The target is a universal stress protein from Actinomycetota, and the binder is a helical minibinder of 73 residues.

Target sequence: MPRYLVVANQTLGGQALLDRLEEGASEGSCSIHVLVPASADPTDVFHDEDADVRLAEKRLAKALERFDDLDATVTGEVGDHRAADAVGDVLRRGEEFDRIIVSTLPAGVSRWLRLDLLSQIERTADIPVELIVSEERPIRDG

Starting binder: SELLRKAMLAMLDIAQRTGDEYYKRIFLNLLKEYVEALAKSDKPEDKEMYADFRNFYYYQVGKYEEYKARKNQ

Folding the sequences together gives this model.
Amino acid sequence: MPRYLVVANQTLGGQALLDRLEEGASEGSCSIHVLVPASADPTDVFHDEDADVRLAEKRLAKALERFDDLDATVTGEVGDHRAADAVGDVLRRGEEFDRIIVSTLPAGVSRWLRLDLLSQIERTADIPVELIVSEERPIRDG
Amino acid sequence: SELLRKAMLAMLDIAQRTGDEYYKRIFLNLLKEYVEALAKSDKPEDKEMYADFRNFYYYQVGKYEEYKARKNQ
């Protein structure tokens, strides 16, 4: 049974991420652990740390509701501000994953910086890392 | 402009790890310089990067102003 670690903050509500998770769940029983780094934008250094955690917790809660319809066991947590450190914390607990799925925004500086993020996570984890480019949708509900 | 981007990213990493406002300000200054360098470039890729990094700079300035306002309360 495959076990996925999903790393996302702003893109948790995106359709591309949901489509990928539906694809994984449709290939047989799976489990999904959603890891939300506390900082929405890893490059934003002027953030309010408490506000970031509260927003990350809200996004996680909405994502778990949204993923409830998947044919999968879904769990989640808010982690460190830095995505690679958040991944490292989870892996140090001894949990084993078959794949890490990283979801990033399609536009803005993310287009130019995502390979650096993938490299950081790949150095932290000895498992396949997959990138999903996903839109930020659920706040608008349009 | 490649060296400037590398310096900017190095300062971003240090600012993230330390939380030190000094490095956050250096990051913001380097980001501004990088945006200005992109604005002067004739390379097609740099023009596309300019739009993204210019918007990113304005976003960071806004967050910095919010941060300062909270500290002055």
């Amino acid at each position: 049974m495959p076990r996925y670690l999903v790393v996302a903050n702003q893109t948790l509500g995106g359709q591309a991420l949901l489509d990928r998770l539906e694809e994984g769940a449709s290939e047989g029983s799976c489990s999904i652990h959603v890891l939300v780094p506390a900082s929405a934008d890893p490059t934003d250094v002027f953030h309010d740390e408490d506000a970031d955690v509260r927003l990350a917790e809200k996004r996680l809660a909405k994502a778990l509701e949204r993923f409830d319809d998947l044919d999968a066991t879904v769990t989640g947590e808010v982690g460190d501000h830095r995505a690679a450190d958040a991944v490292g914390d989870v892996l140090r607990r001894g949990e084993e994953f078959d794949r890490i799925i990283v979801s990033t925004l399609p536009a803005g500086v993310s287009r130019w910086l995502r390979l650096d993020l993938l490299s950081q996570i790949e150095r932290t984890a000895d498992i396949p890392v997959e990138l999903i480019v996903s839109e930020e949708r659920p706040i608008r509900d349009g | 402009s490649e060296l400037l981007r590398k310096a900017m990213l190095a300062m971003l990493d240090i600012a993230q790890r330390t939380g030190d406002e000094y490095y956050k300000r250096i990051f913001l200054n380097l980001l501004k310089e990088y945006v200005e360098a992109l604005a002067k470039s004739d390379k097609p890729e740099d023009k596309e990067m300019y739009a993204d990094f210019r918007n990113f700079y304005y976003y960071q300035v806004g967050k910095y102003e919010e941060y300062k306002a909270r500290k002055n309360q």

The target site combines a loop from D41 to D48, where acidic residues flank V45 and F46, with a largely helical stretch from G108 to Q120 and nearby H81, R82 and D85. All structures and binding effects here come from computation, not experiment. Each mutant is a binder variant compared with its parent, the best design so far.

## Mutant 1: positions 53 and 63

If we change F to I at position 53 and K to T at position 63, predicted binding is comparable. Neither the starting binder nor this helix 3 mutant can be placed reliably on the target, and the parent stays.

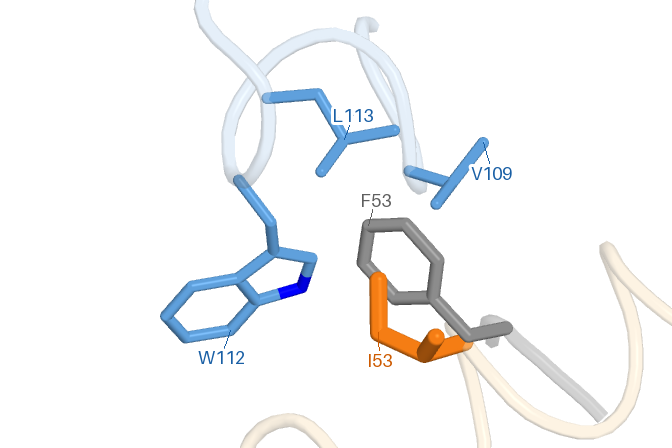
F to I at position 53 near target V109, W112 and L113, with the old side chain gray, the new orange and target residues blue. These views use one predicted model apiece and draw its polar contacts as dashes; the description keeps to bonds found in a majority of the models.

## Mutant 2: positions 15 and 17

In helix 1, A to L at position 15 with R to K at position 17 weakens predicted binding. There is no dependable model of either complex, so contacts cannot explain the loss.

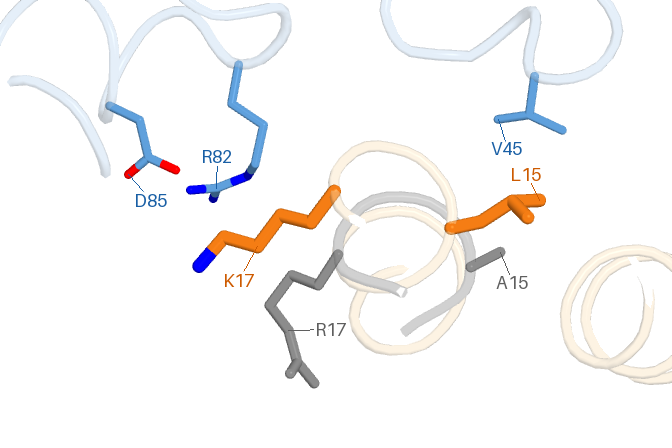
A to L at position 15 and R to K at position 17, near target V45, R82 and D85.

## Mutant 3: positions 49 and 52

Calculations indicate that M to E at position 49 with D to T at position 52 is roughly neutral toward complex formation. Moving a negative charge along helix 3 leaves the binder's placement unresolved.

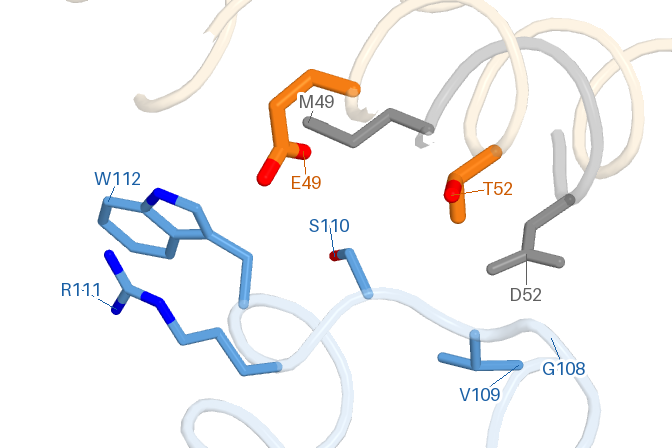
M to E at position 49 and D to T at position 52, near target G108 through W112.

## Mutant 4: positions 17 and 52

For R to M at position 17 with D to N at position 52, predicted binding is steady. Contacts do emerge, with binder M17 against target R82 and binder N52 against target W112, but they bring no clear advantage and the starting binder remains the parent.

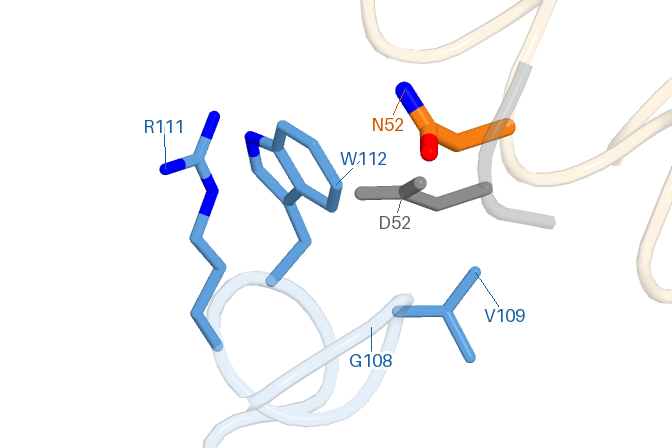
D to N at position 52, near target G108, R111 and W112.

## Mutant 5: positions 12, 27 and 56

As a result of L to D at position 12, F to Y at position 27 and F to N at position 56, predicted affinity decreases. All three make hydrophobic side chains more polar, which may cost packing, though no reliable complex is available to show it.

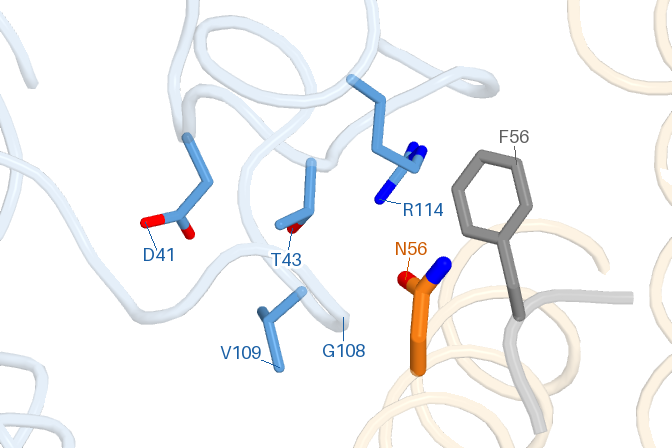
F to N at position 56, near target D41, T43 and V109.

## Mutant 6: positions 16 and 56

If we change Q to N at position 16 and F to W at position 56, binding is expected to be better. The binder now has a defined placement. Its N16 hydrogen-bonds to the backbone of target P42, while its W56 bonds to the backbone of target T43 and rests against T43, V109 and L113.

Tryptophan offers a larger ring system than phenylalanine and an NH donor, which plausibly suit a spot between loop backbone and hydrophobic helix. Both mutations are carried forward, their separate shares unknown.

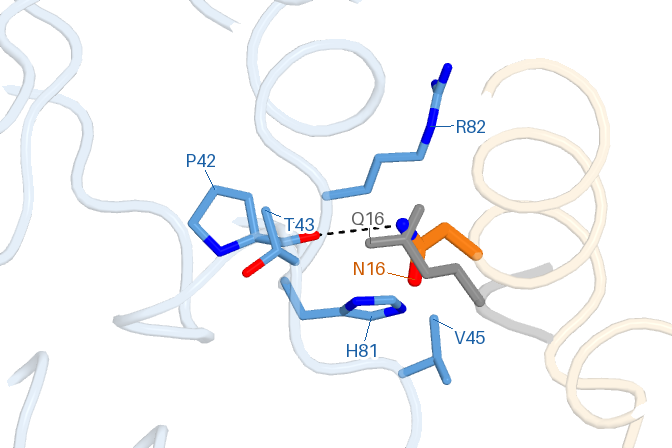
Q to N at position 16, near target P42, H81 and R82.

## Mutant 7: positions 12, 16 and 56

Combining L to F at position 12, N to Q at position 16 and W to F at position 56 weakens modelled binding. With the parent's two new hydrogen-bonding residues reverted, the placement becomes uncertain again. Binder F12 alone does not settle the starting sequence onto the target.

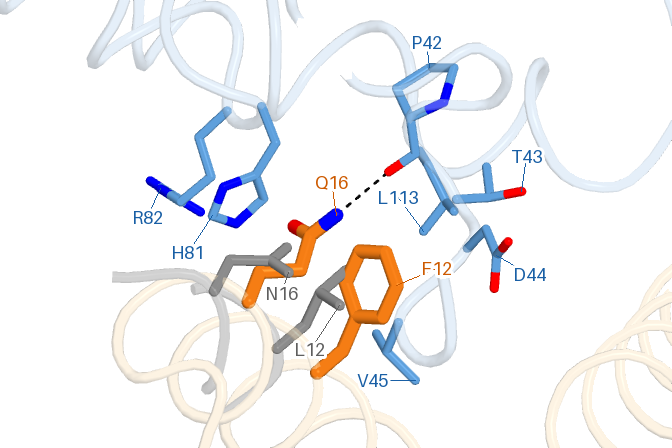
L to F at position 12 and N to Q at position 16, near target P42, T43 and V45.

## Mutant 8: positions 9 and 52

Calculations find L to I at position 9 with D to Y at position 52 about neutral for binding. Binder I9 still meets target L113, and binder Y52 still lies against target G108 and W112, though without aspartate's hydrogen bond. Elsewhere, binder R5 loses its salt bridge and binder R70 gains a bond to the target backbone. Neither mutation is kept.

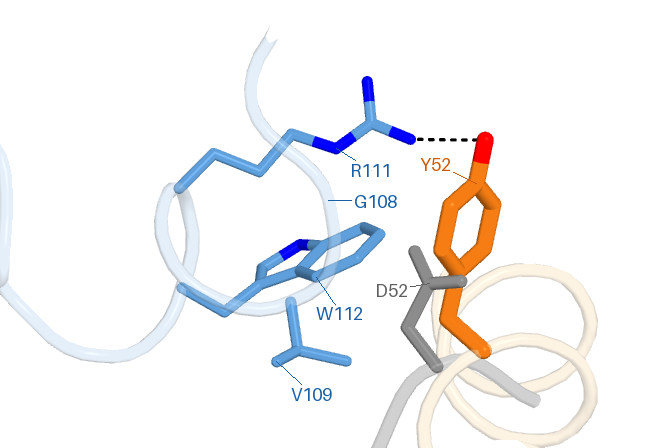
D to Y at position 52, near target G108 and W112.

## Mutant 9: positions 5 and 12

As a result of R to F at position 5 and L to F at position 12, predicted affinity increases greatly. Binder L12 only grazes target V45, whereas F12 lies against both T43 and V45. Binder Y59 also gains a hydrogen bond to target D41.

Binder F5 finds no lasting partner, giving up arginine's salt bridge to target D116 and its bond to the W112 backbone. Fuller packing against the loop seems the likelier source of the gain, although the mutations are not separated. This mutant becomes the parent.

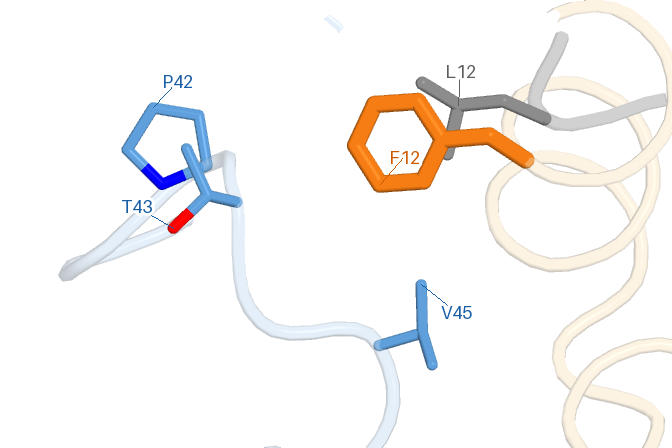
L to F at position 12, near target P42, T43 and V45.

## Mutant 10: positions 12 and 48

For F to L at position 12 with E to D at position 48, computed binding is much lower. Binder L12 merely brushes target P42 and V45. Binder D48, one methylene shorter than glutamate, still touches target W112 but loses the salt bridge to R111. Lost reach could matter at either position.

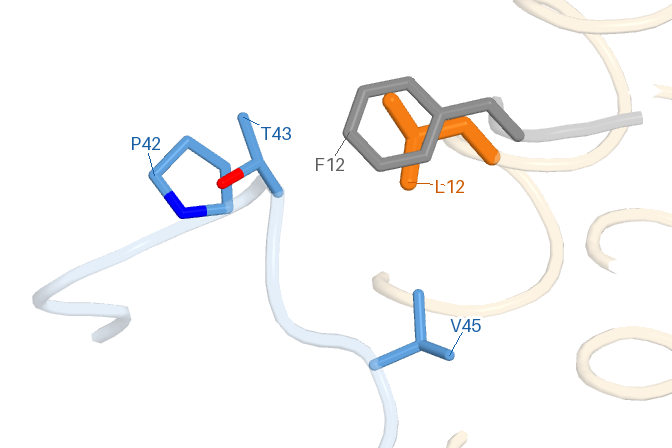
F to L at position 12, near target P42, T43 and V45.

## Mutant 11: positions 16 and 56

If we change N to Q at position 16 and W to F at position 56, binding is predicted to be far poorer. Binder Q16 keeps the contacts with target H81 and R82 and adds a bond to the P42 backbone. Binder F56, however, loses both the bond to the target T43 backbone and the contact with L113, which suggests that removing tryptophan is the costlier change.

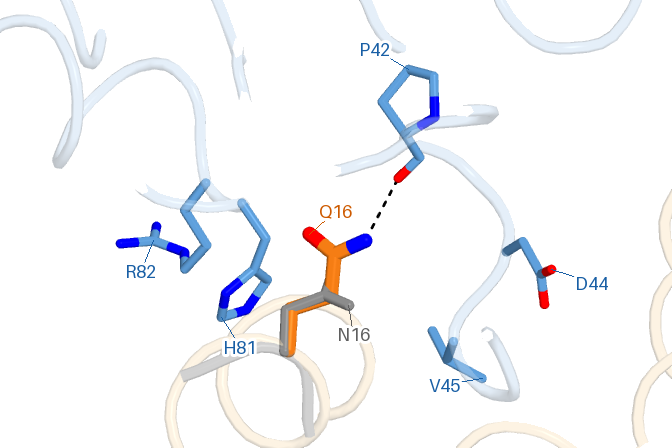
N to Q at position 16, near target P42, H81 and R82.

## Mutant 12: positions 16 and 56

Pairing N to L at position 16 with W to F at position 56 sharply weakens predicted binding. The binder no longer adopts a dependable orientation. Neither new side chain can form a conventional hydrogen bond, which may leave the target loop poorly anchored.

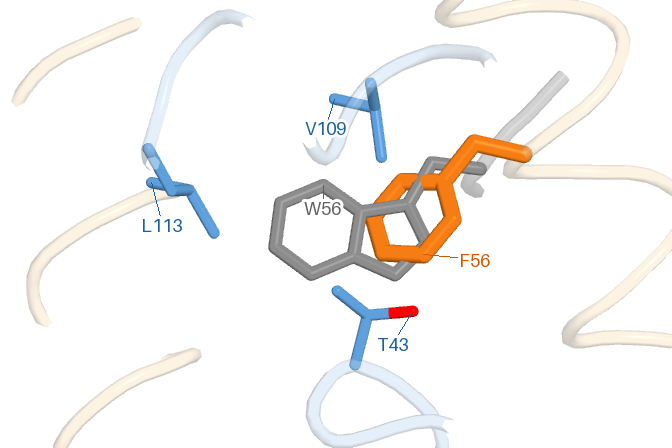
W to F at position 56, near target T43, V109 and L113.

## Mutant 13: positions 9 and 16

Calculations indicate that L to M at position 9 with N to Q at position 16 has little effect on complex formation. Binder M9 meets target L113 more fully, and binder Q16 adds target P42 and V45 to its existing partners. The parent stays. Since glutamine is tolerated here, the loss in mutant 11 probably owes more to position 56.

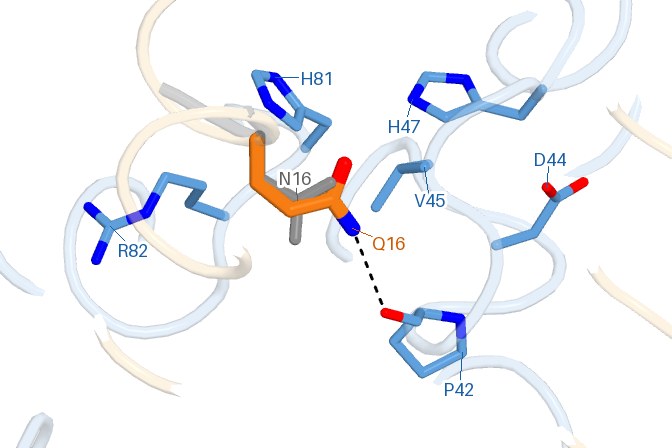
N to Q at position 16, near target P42, V45, H81 and R82.

## Mutant 14: positions 9, 24 and 48

For L to A at position 9, K to R at position 24 and E to F at position 48, predicted binding is far lower. Binder R24 preserves lysine's contacts with target V45 and F46, but binder A9 scarcely reaches the target, and binder F48 loses target R111 and W112. The whole binder shifts. As in mutant 10, losing the R111 salt bridge accompanies a large drop without being its proven cause.

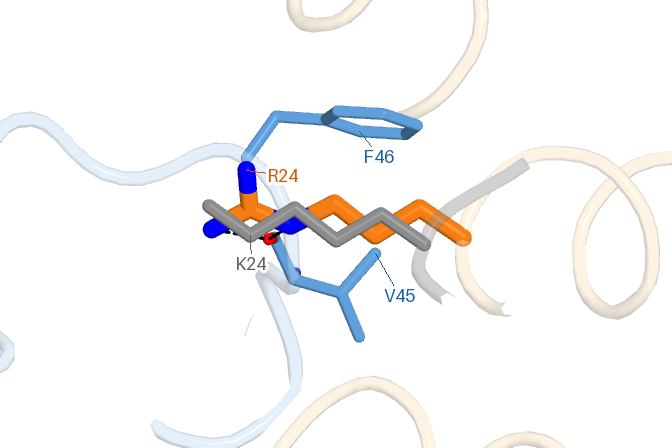
K to R at position 24, near target V45 and F46.

## Mutant 15: positions 12, 24 and 56

As a result of F to L at position 12, K to T at position 24 and W to D at position 56, modelled affinity falls steeply. Three residues that hold target T43, V45 and F46 are replaced at once, and no reliable placement survives. Aspartate is probably a poor neighbour for hydrophobic target V109 and L113.

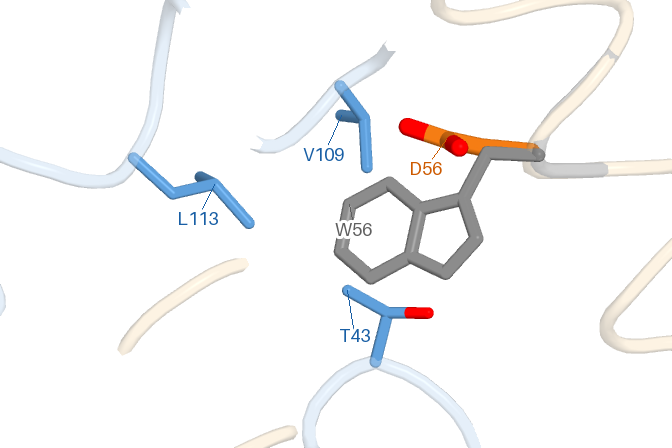
W to D at position 56, overlaid on the parent's pose, near target T43, V109 and L113.

## Mutant 16: positions 9, 24 and 59

If we change L to F at position 9, K to G at position 24 and Y to K at position 59, binding is expected to improve. Where binder L9 only skims the target helix, F9 lies against its D116, L117 and Q120. Binder F5 and F12 now engage that helix too. Binder K59 replaces tyrosine's hydrogen bond and packing with salt bridges to target D41 and D44, a natural match for this acidic loop.

Binder G24 gives up lysine's bond to the target V45 backbone and most of its packing, a cost the gains apparently outweigh. All three mutations pass into the new parent.

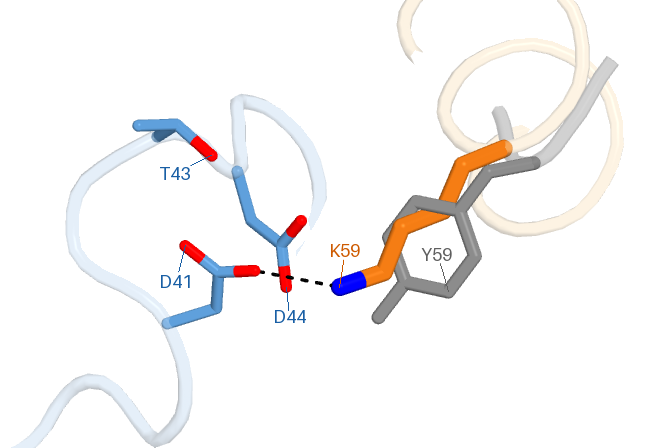
Y to K at position 59, near target D41, T43 and D44.

## Mutant 17: positions 12, 16 and 24

Together, F to L at position 12, N to Q at position 16 and G to K at position 24 greatly weaken predicted binding. Binder K24 recovers its loop contacts, but binder L12 loses target L117 and hardly reaches T43 and V45, while binder Q16 loses bonds to target H47 and H81. Every mutant that removes F12 fares much worse, suggesting that the ring matters, although it never changes alone.

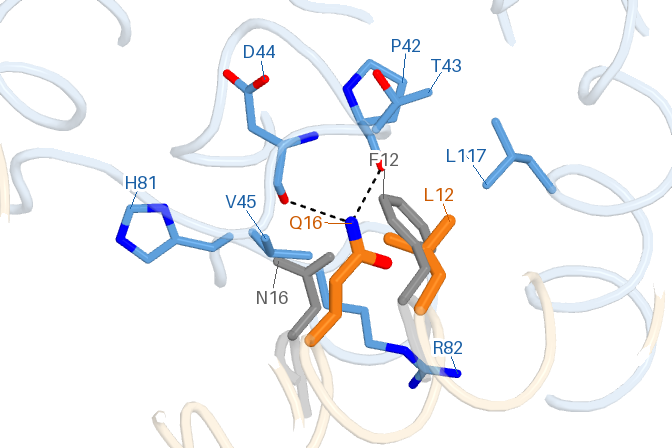
F to L at position 12 and N to Q at position 16, near target T43, V45, H81 and L117.

## Mutant 18: positions 53 and 67

Calculations indicate that F to W at position 53 with Y to V at position 67 strongly disfavors complex formation. Local contacts do not explain this: binder W53 still meets target V109 and W112, and binder V67 keeps target F46 and adds H47. Binder F5 and F9 lose contacts with the target helix, so the effect may be indirect.

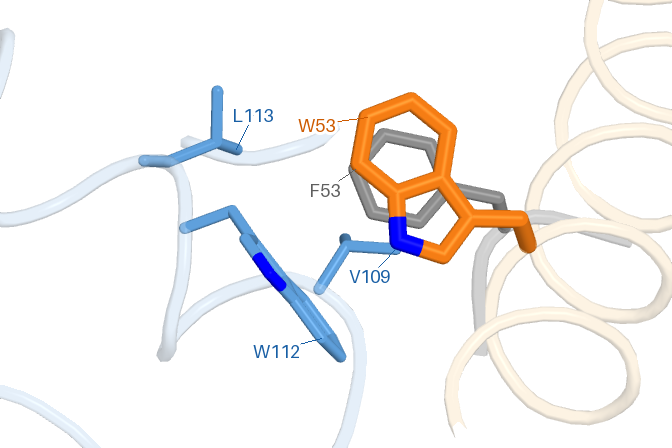
F to W at position 53, near target V109, W112 and L113.

## What the target wants

Mutant 16 is the best design, with predicted binding far better than the start. It carries the new residues F5, F9, F12, N16, G24, W56 and K59.

Final binder: SELLFKAMFAMFDIANRTGDEYYGRIFLNLLKEYVEALAKSDKPEDKEMYADFRNWYYKQVGKYEEYKARKNQ

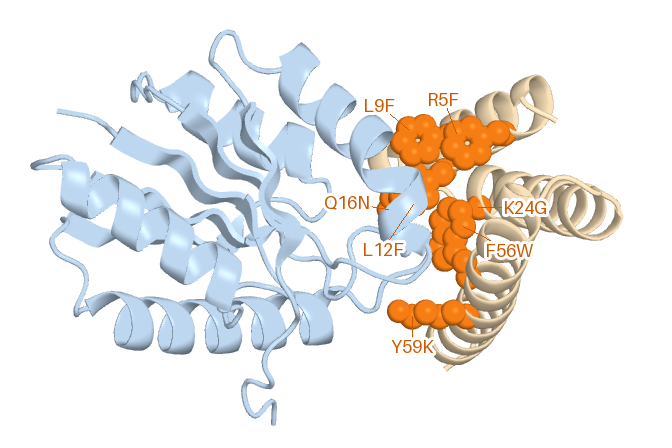
The final complex, with the target pale blue, the binder pale orange and side chains that differ from the start as orange spheres.

The predictions favor aromatic side chains that span the target's loop and helix. Binder W56 links target T43 to V109 and L113, and binder F12 links target T43 and V45 to L117. Binder F5, F9, M49 and F53 cover more of the helical stretch, while binder L28, Y64 and Y67 surround target F46.

Around this core, the favored design pairs opposite charges: binder E48 with target R111, binder D13 with target R82, and binder K59, K63 and R70 with the target loop's aspartates. An amide at binder position 16 supplies hydrogen bonds to that loop.

Although the mutations come in groups, the predictions argue against smaller side chains at binder positions 12 and 56, replacing the glutamate at 48, or combining tryptophan at 53 with valine at 67.